User: A tyrosine on a loop marks one side of this site on a Mov34/MPN/PAD-1 family protein from Hyphomicrobiales. The binder is a 64-residue minibinder.

Target: MLLLLPSEIAQRFRRHLVEAGADEIGGILMGEQLSLGKFRIVDFSVDAGRRERDRFLRDMDHHAHTLRRFFERTGGDYERFNYLGEWHSHPRFSVAPSSTDLCSMQAMVDGDEGIAFAALLILKLRRRDRLQASATLFTTGQHPGTIPFLQEADCDRPT

Starting binder: MKKKISLFKRFIAFLQFINYSSPSKEELEEYKKILEENKDELPEDLVEIINDAIKKEREKRKKK

In silico complex, binder last:
Amino acid sequence: MLLLLPSEIAQRFRRHLVEAGADEIGGILMGEQLSLGKFRIVDFSVDAGRRERDRFLRDMDHHAHTLRRFFERTGGDYERFNYLGEWHSHPRFSVAPSSTDLCSMQAMVDGDEGIAFAALLILKLRRRDRLQASATLFTTGQHPGTIPFLQEADCDRPT
Amino acid sequence: MKKKISLFKRFIAFLQFINYSSPSKEELEEYKKILEENKDELPEDLVEIINDAIKKEREKRKKK
């Protein structure tokens, strides 16, 4: 599996991470399937409430609203444009997922819902606002695996 | 509290399930029933997304 980050989306992430400073932020990822197993991140939501469960509950309406606007914008073409997973920042830690992150994501894909997979993207700002990231794939009945993550700004220039 | 978060994530991930796993007609009806039974615990925007996804999948299958 491969996960691509367009330069426009990377810039949006950088703005939110700069604004959040030392605070952990996160949300859901929305993606475009380019081919089998190849996904582009095309949108994401942001909450400020990763520290406490009641903050996430307050932000649930916001996450759902962002997702609805995404599907309206993409015409409800769920085969091509869909939920991809979750993201959050580790401003003071490495981008490696915590054991809690791993267990939570694995429980979601191993649940009774029959969810096939979900990605977890963990982000950090380095010097000169350079993004550092890890991407982990969670698949039903399999151990989590690190997946290739490419920032398209390194390969392609936007027009 | 924990039920609301788990239910929210369950239905968000259902959007991949409908696309990736091609759920049976019976599975789609069961998801619709569970959604209706729990809609008061979910954001209205999410309920509308899931209903629309189920509707579109049923319409796509009628074309065959």
């Amino acid at each position: 599996m491969l996960l691509l980050l367009p330069s426009e989306i990377a810039q949006r992430f950088r703005r939110h991470l700069v604004e959040a400073g030392a605070d952990e932020i996160g949300g859901i990822l929305m993606g475009e399937q380019l081919s089998l197993g190849k996904f582009r991140i095309v949108d994401f939501s942001v909450d400020a409430g990763r520290r406490e469960r009641d903050r996430f509950l307050r932000d649930m309406d916001h996450h759902a609203h962002t997702l609805r606007r995404f599907f309206e914008r993409t015409g409800g073409d769920y085969e091509r444009f869909n939920y991809l997973g979750e993201w959050h920042s580790h401003p003071r830690f490495s981008v490696a997922p915590s054991s809690t992150d791993l267990c939570s994501m694995q429980a979601m894909v191993d649940g009774d819902e029959g969810i096939a997979f979900a990605a977890l993207l963990i982000l950090k700002l380095r010097r000169r606002d350079r993004l550092q990231a890890s991407a982990t794939l969670f698949t039903t009945g399999q151990h989590p695996g690190t997946i290739p993550f490419l920032q398209e700004a390194d390969c392609d220039r936007p027009t | 509290m924990k039920k609301k978060i788990s239910l929210f994530k369950r239905f968000i991930a259902f959007l991949q399930f409908i696309n990736y796993s091609s759920p049976s007609k019976e599975e789609l009806e069961e998801y619709k029933k569970i959604l209706e039974e729990n809609k008061d615990e979910l954001p209205e925007d999410l309920v509308e997304i899931i209903n629309d996804a189920i509707k579109k999948e049923r319409e796509k299958r009628k074309k065959k």

What is the evidence on changes to this binder?

Reply: Every structure and every shift in binding is computed, with no measurement to confirm it.

User: In the first trial, are isoleucine in place of Phe8 and glutamate in place of Asn19, both in helix 1, predicted to help or hurt?

Reply: They hurt. Ile8 keeps the target's Met60 but loses Ala64, while Glu19 brings a negative charge near the target's Glu79. Lost packing or repulsion could be responsible.

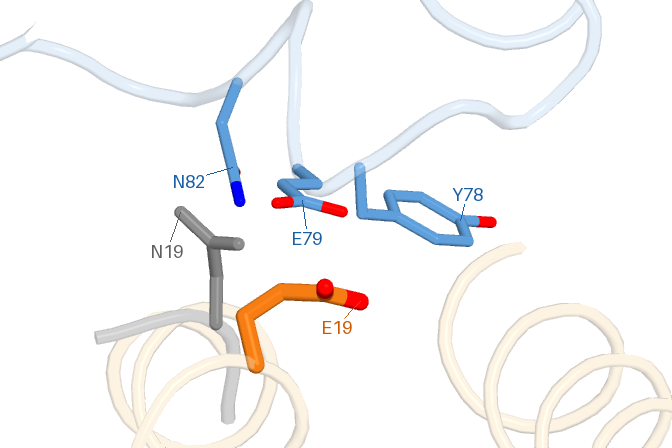
Glutamate in place of Asn19 near the target's Tyr78, Glu79 and Asn82, with the old side chain gray, the new orange and target residues blue. The close-ups each come from a single predicted structure, whose polar contacts are dashed; the description keeps to bonds found in a majority of the models.

User: Do phenylalanine in place of Ile5 and aspartate in place of helix 3's Glu48 represent a predicted improvement?

Reply: No; neither better nor worse. Phe5 still rests against the target's Phe56, and the shorter acid retains the salt bridge to its Arg68.

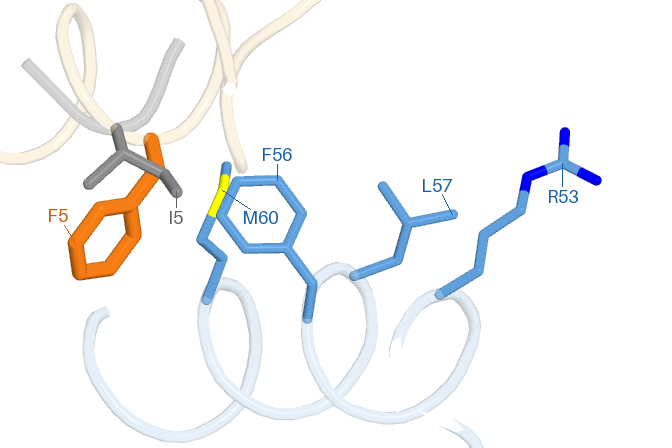
Phenylalanine in place of Ile5 near the target's Phe56 and Leu57.

User: Say whether tryptophan in place of Leu15, with arginine in place of Glu48, raises predicted binding.

Reply: It lowers it sharply, and no reliable pose emerges. Leu15 sits against the target's Phe71 and Tyr78, where tryptophan may be too bulky, and Arg48 would face the like-charged Arg68.

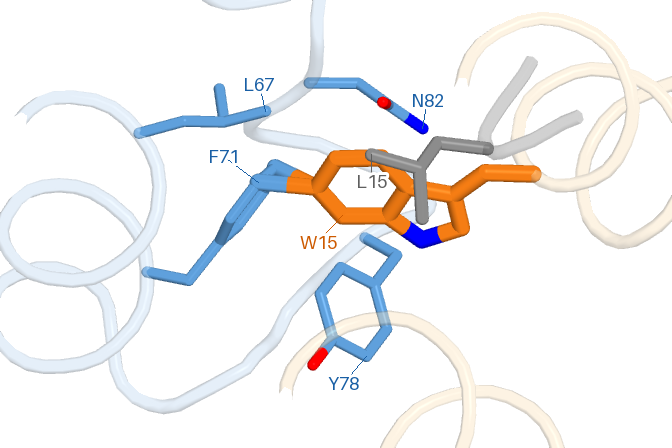
Tryptophan in place of Leu15 near the target's Phe71 and Tyr78.

User: Are glutamine in place of Leu15 and methionine in place of Gln16 a modelled gain or a liability?

Reply: Neither. Gln15 keeps both aromatic partners but loses a backbone hydrogen bond to the target's Asn82. Met16 gives up hydrogen bonds to the target's backbone and packs against Tyr83 and Ile115, which may compensate.

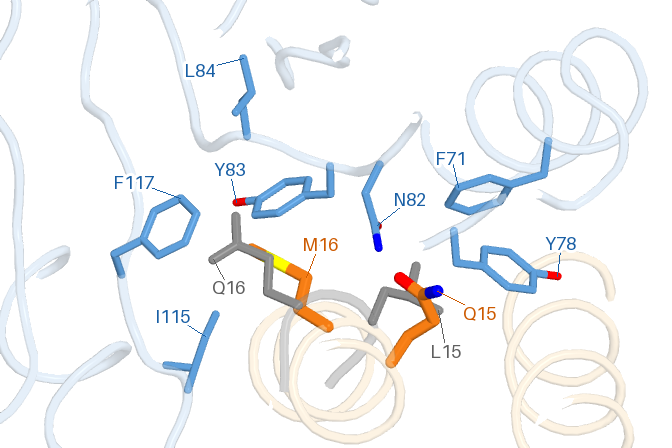
Methionine in place of Gln16 and glutamine in place of Leu15 near the target's Phe71, Tyr78 and Tyr83.

User: Is the variant with methionine in place of Phe8 and phenylalanine in place of Ala13 expected to bind better?

Reply: No, about the same. Met8 preserves contact with the target's Met60 and Ala64. Phe13 trades Ile115 for a wider patch including Met108 and Val109, so more contact need not mean a better design.

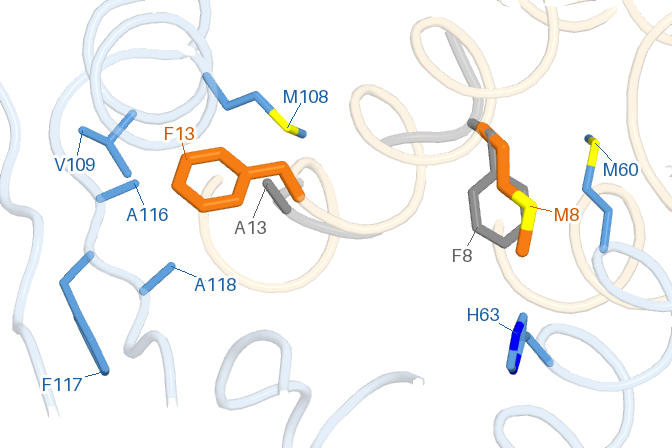
Phenylalanine in place of Ala13 and methionine in place of Phe8 near the target's Met108 and Met60.

User: Say whether arginine in place of helix 2's Tyr31, with lysine in place of helix 3's Ile49, raises computed binding.

Reply: It falls steeply, leaving the pose uncertain. Tyr31 only grazes the target, whereas Ile49 nestles against its Leu67, Arg68 and Phe71. A positive charge probably suits that largely greasy patch poorly.

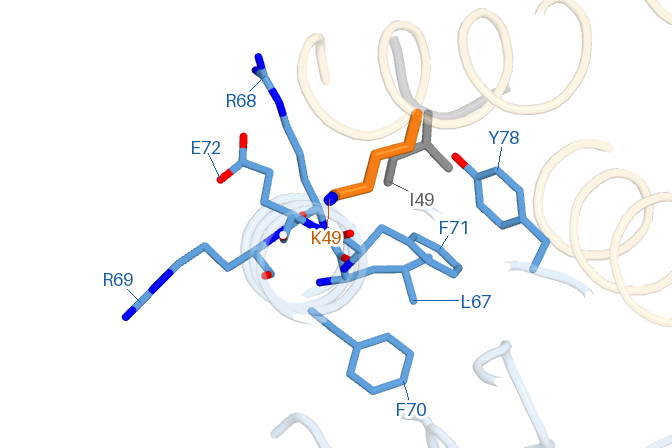
Lysine in place of Ile49, overlaid on the earlier pose, near the target's Leu67, Arg68 and Phe71.

User: Do lysine in place of Leu15 and methionine in place of Tyr20 improve predicted binding or weaken it?

Reply: They weaken it. Met20 still meets the target's Phe117, but Lys15 keeps only Tyr78, losing Phe71 and the Asn82 hydrogen bond. Neutral glutamine was tolerated here, so charge may be the problem.

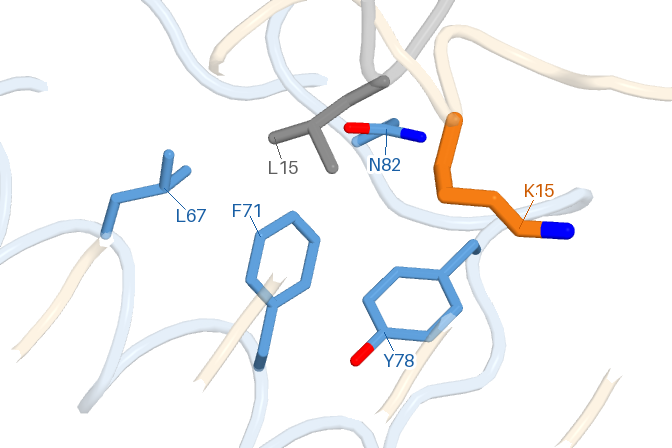
Lysine in place of Leu15 near the target's Phe71, Tyr78 and Asn82.

User: Are isoleucine in place of Lys4 and tryptophan in place of Phe8 a predicted improvement?

Reply: Yes, and they make the new running best. Ile4 adds the target's Met60 to its Leu57 contact. Trp8 keeps Met60 and Ala64 and also reaches Ile28, Phe56 and His63. Fuller hydrophobic packing seems to outweigh salt bridges lost elsewhere.

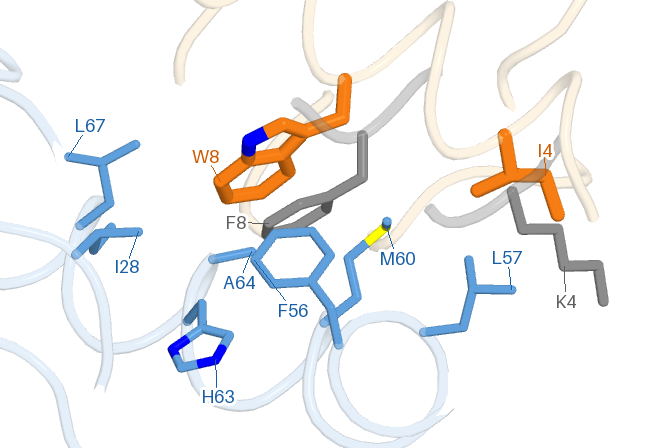
Tryptophan in place of Phe8 and isoleucine in place of Lys4 near the target's Ile28, Leu57 and Met60.

User: Say whether alanine in place of Ile12, with isoleucine in place of Asp45, raises modelled binding.

Reply: It drops greatly, with no dependable pose. Alanine would shrink the side chain lying against the target's Tyr83 and Ile115. Isoleucine cannot reproduce Asp45's hydrogen bond to the target's His65 or salt bridge to Arg68.

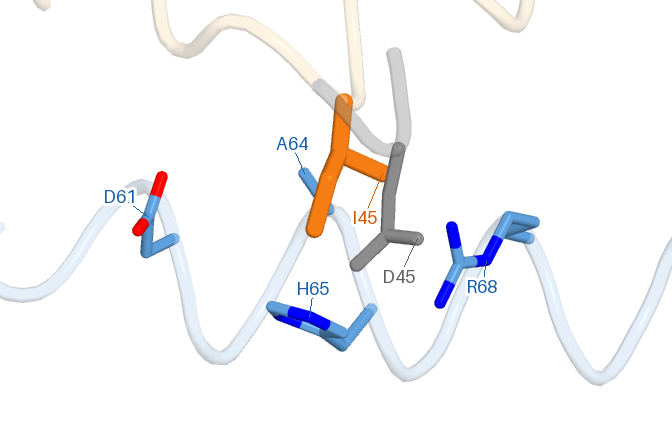
Isoleucine in place of Asp45 near the target's His65 and Arg68.

User: Are tyrosine in place of Ile12 and asparagine in place of Pro43 expected to be an asset or a liability?

Reply: A severe liability, and the pose is unresolved. Tyrosine may crowd Ile12's space, while asparagine removes a rigid loop residue that leans on the target's Met60, Asp61 and Ala64.

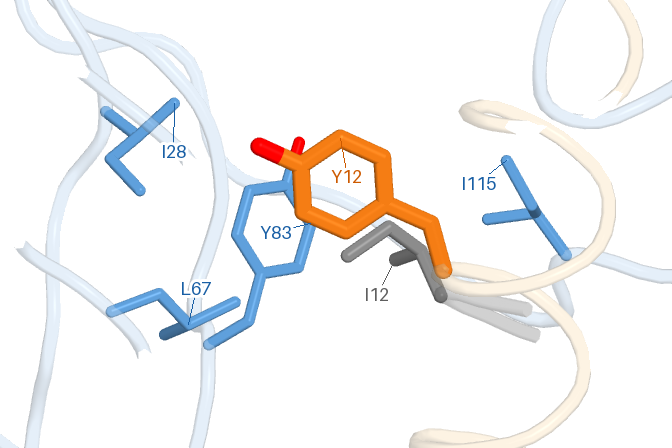
Tyrosine in place of Ile12 near the target's Tyr83 and Ile115.

User: Do leucine in place of Ile5 and glycine in place of Ala13 give a computed improvement?

Reply: No, binding holds level. Position 5 shifts from the target's Leu57 to Phe56, and Gly13 only brushes Gly114 and Ile115, suggesting that alanine's packing there matters little.

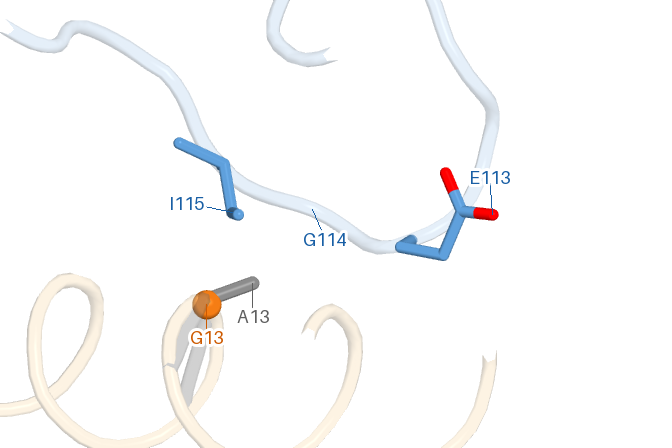
Glycine in place of Ala13 near the target's Gly114 and Ile115.

User: Say whether arginine in place of Ser6, with glutamine in place of Asn19, raises predicted binding.

Reply: It does, and both are carried forward. Arg6 replaces a hydrogen bond to the target's Glu113 with salt bridges to Asp112 and Glu113. The longer Gln19 keeps its hydrogen bond to the target's Glu79 backbone and adds packing against Glu79 and Asn82. The binder's Tyr20 also gains a hydrogen bond to Gln33.

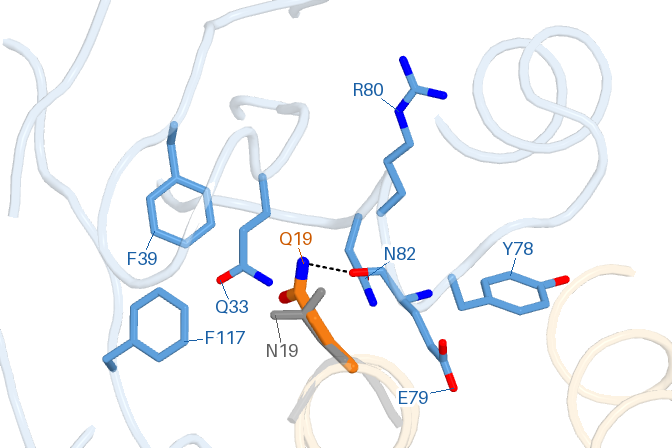
Glutamine in place of Asn19 near the target's Glu79 and Asn82.

User: Do asparagine in place of Arg10 and glutamine in place of Ile49 help or harm modelled binding?

Reply: They harm it badly, and no pose is trustworthy. Arg10 lies against the target's acidic Glu113, so its loss may matter. Still, both polar replacements for Ile49 accompany large drops, suggesting a need for hydrophobic packing there.

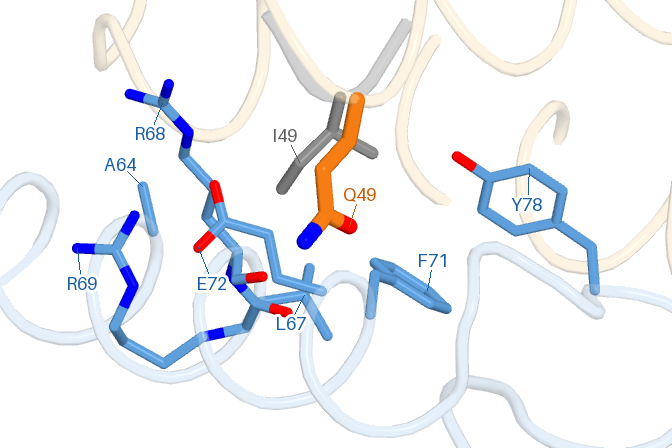
Glutamine in place of Ile49, overlaid on the earlier pose, near the target's Leu67, Arg68 and Phe71.

User: Is the variant with tryptophan in place of Ile5 and threonine in place of Tyr20 predicted to be better?

Reply: Neither better nor worse. Trp5 meets the target's Phe56 instead of Leu57. Thr20 loses Gln33 and scarcely reaches Phe117, so those contacts may be dispensable, or offset by a new salt bridge from the binder's Lys9 to Glu113.

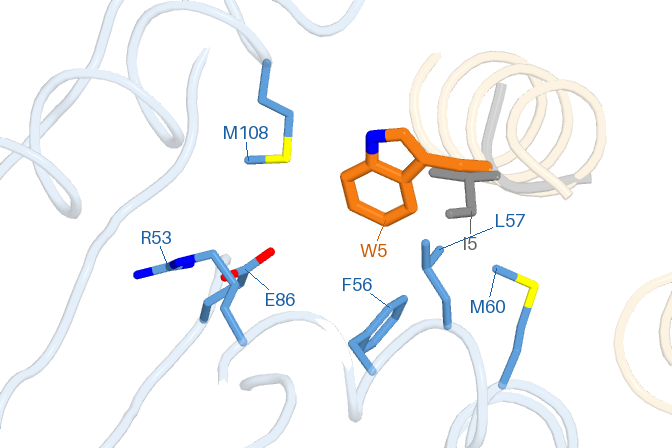
Tryptophan in place of Ile5 near the target's Phe56 and Leu57.

User: Say whether serine in place of Met1, with histidine in place of Lys9, raises computed binding.

Reply: It does, giving a new running best. Ser1 just skims the target's Leu57, and His9 keeps lysine's partners, Met108, Glu113 and Ile115. The binder's Ile18 and Gln19 now touch Tyr78, but polar contacts vanish elsewhere, so the gain has no clear explanation.

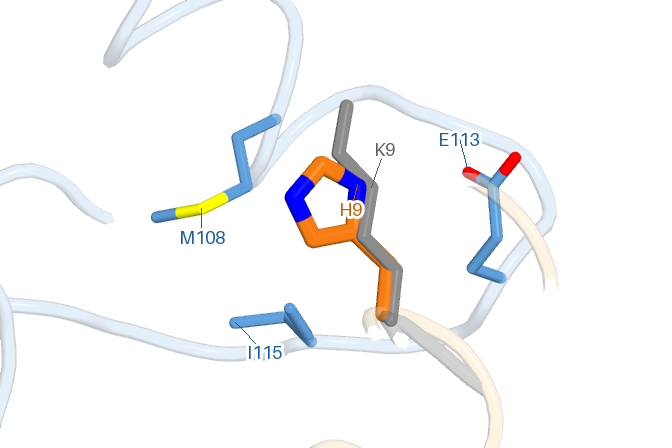
Histidine in place of Lys9 near the target's Met108, Glu113 and Ile115.

User: Are arginine in place of His9 and asparagine in place of Gln19 a predicted benefit or a liability?

Reply: A liability. Arg9 keeps the same partners, but the shorter Asn19 loses the target's Tyr78, Asn82 and the Glu79 backbone hydrogen bond. The binder's Tyr20 also lets go of Gln33.

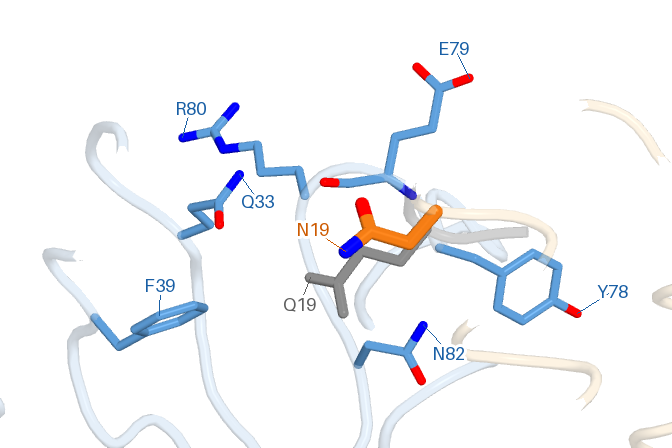
Asparagine in place of Gln19 near the target's Tyr78, Glu79 and Asn82.

User: Do valine in place of Trp8 and tryptophan in place of Ile12 amount to a modelled improvement?

Reply: No, a large regression, without a credible pose. Valine probably leaves the space by the target's Ile28 and Met60 underfilled, while tryptophan may overfill that by Tyr83. Smaller and larger replacements for Ile12 all fare poorly, though always alongside another change.

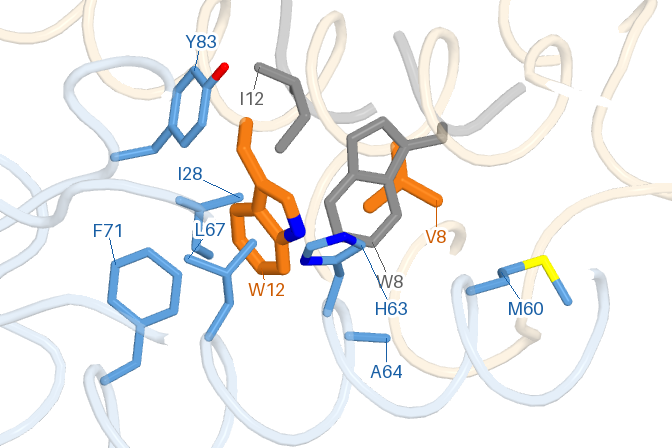
Tryptophan in place of Ile12 and valine in place of Trp8 near the target's Ile28, Met60 and Tyr83.

User: Say whether asparagine in place of Gln19, with glutamine in place of Glu48, raises expected binding.

Reply: It lowers it. Gln48 still lies against the target's Arg68, while Asn19 sheds the same contacts as before. The repeat suggests that glutamine's extra reach matters.

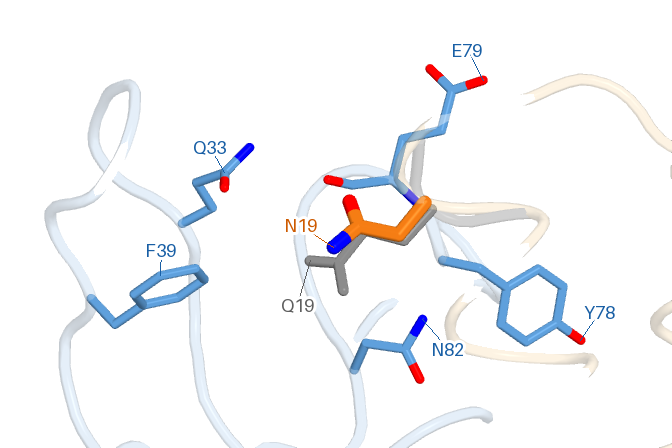
Asparagine in place of Gln19 near the target's Gln33, Tyr78 and Glu79.

User: Do arginine in place of Lys2 and tryptophan in place of Leu15 strengthen or weaken predicted binding?

Reply: They weaken it greatly. Arg2 hardly meets the target's Arg53. Trp15 only grazes Phe71 and Asn82, and the binder's positions 15, 18 and 19 all lose Tyr78. Both Trp15 variants drop sharply, which points to excess bulk.

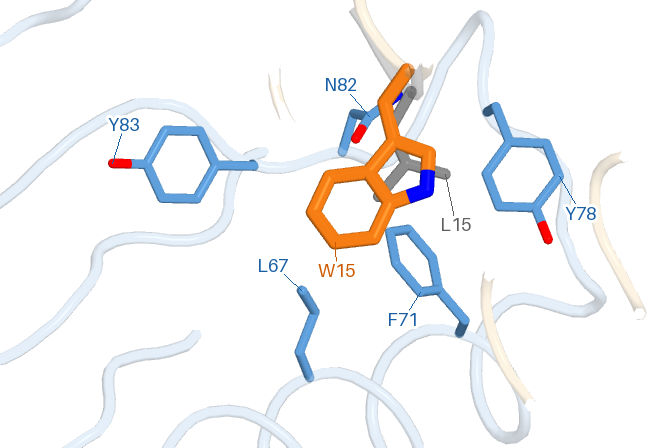
Tryptophan in place of Leu15 near the target's Phe71, Tyr78 and Asn82.

User: Which design is best overall?

Reply: The one carrying Ser1, Ile4, Arg6, Trp8, His9 and Gln19. It is predicted to bind far better than the start, with a confidently modelled interface.

Final binder: SKKIIRLWHRFIAFLQFIQYSSPSKEELEEYKKILEENKDELPEDLVEIINDAIKKEREKRKKK

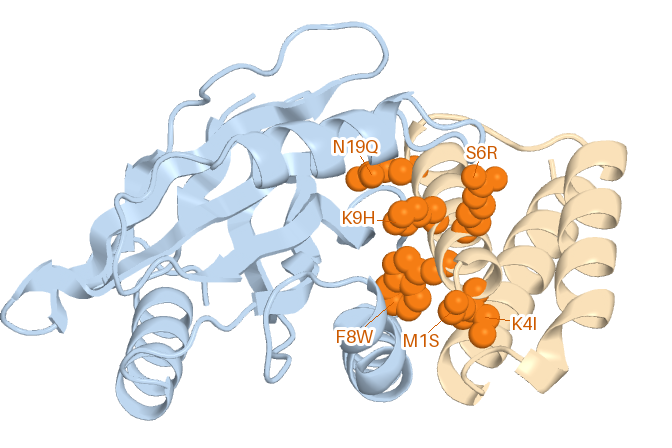
The final complex, with the target pale blue, the binder pale orange and side chains that differ from the start as orange spheres.

User: What does this target want from a binder?

Reply: The predictions favor a closely fitted hydrophobic core, though paired changes leave individual credit uncertain. That means tryptophan at binder position 8 against the target's Ile28, Phe56 and Met60, with Ile4 nearby, and medium aliphatic side chains at 12, 15 and 49 against its Tyr83, Tyr78 and Phe71.

Around that core, they favor Arg6 facing the target's acidic loop, His9 by Met108, Gln19 reaching Glu79's backbone, and keeping Pro43 and Asp45 along the helix bearing Arg68. Binder positions 5 and 13 appear permissive. The predictions argue against resizing Ile12, tryptophan or lysine at 15, polar residues at 49, and a shorter or acidic side chain at 19.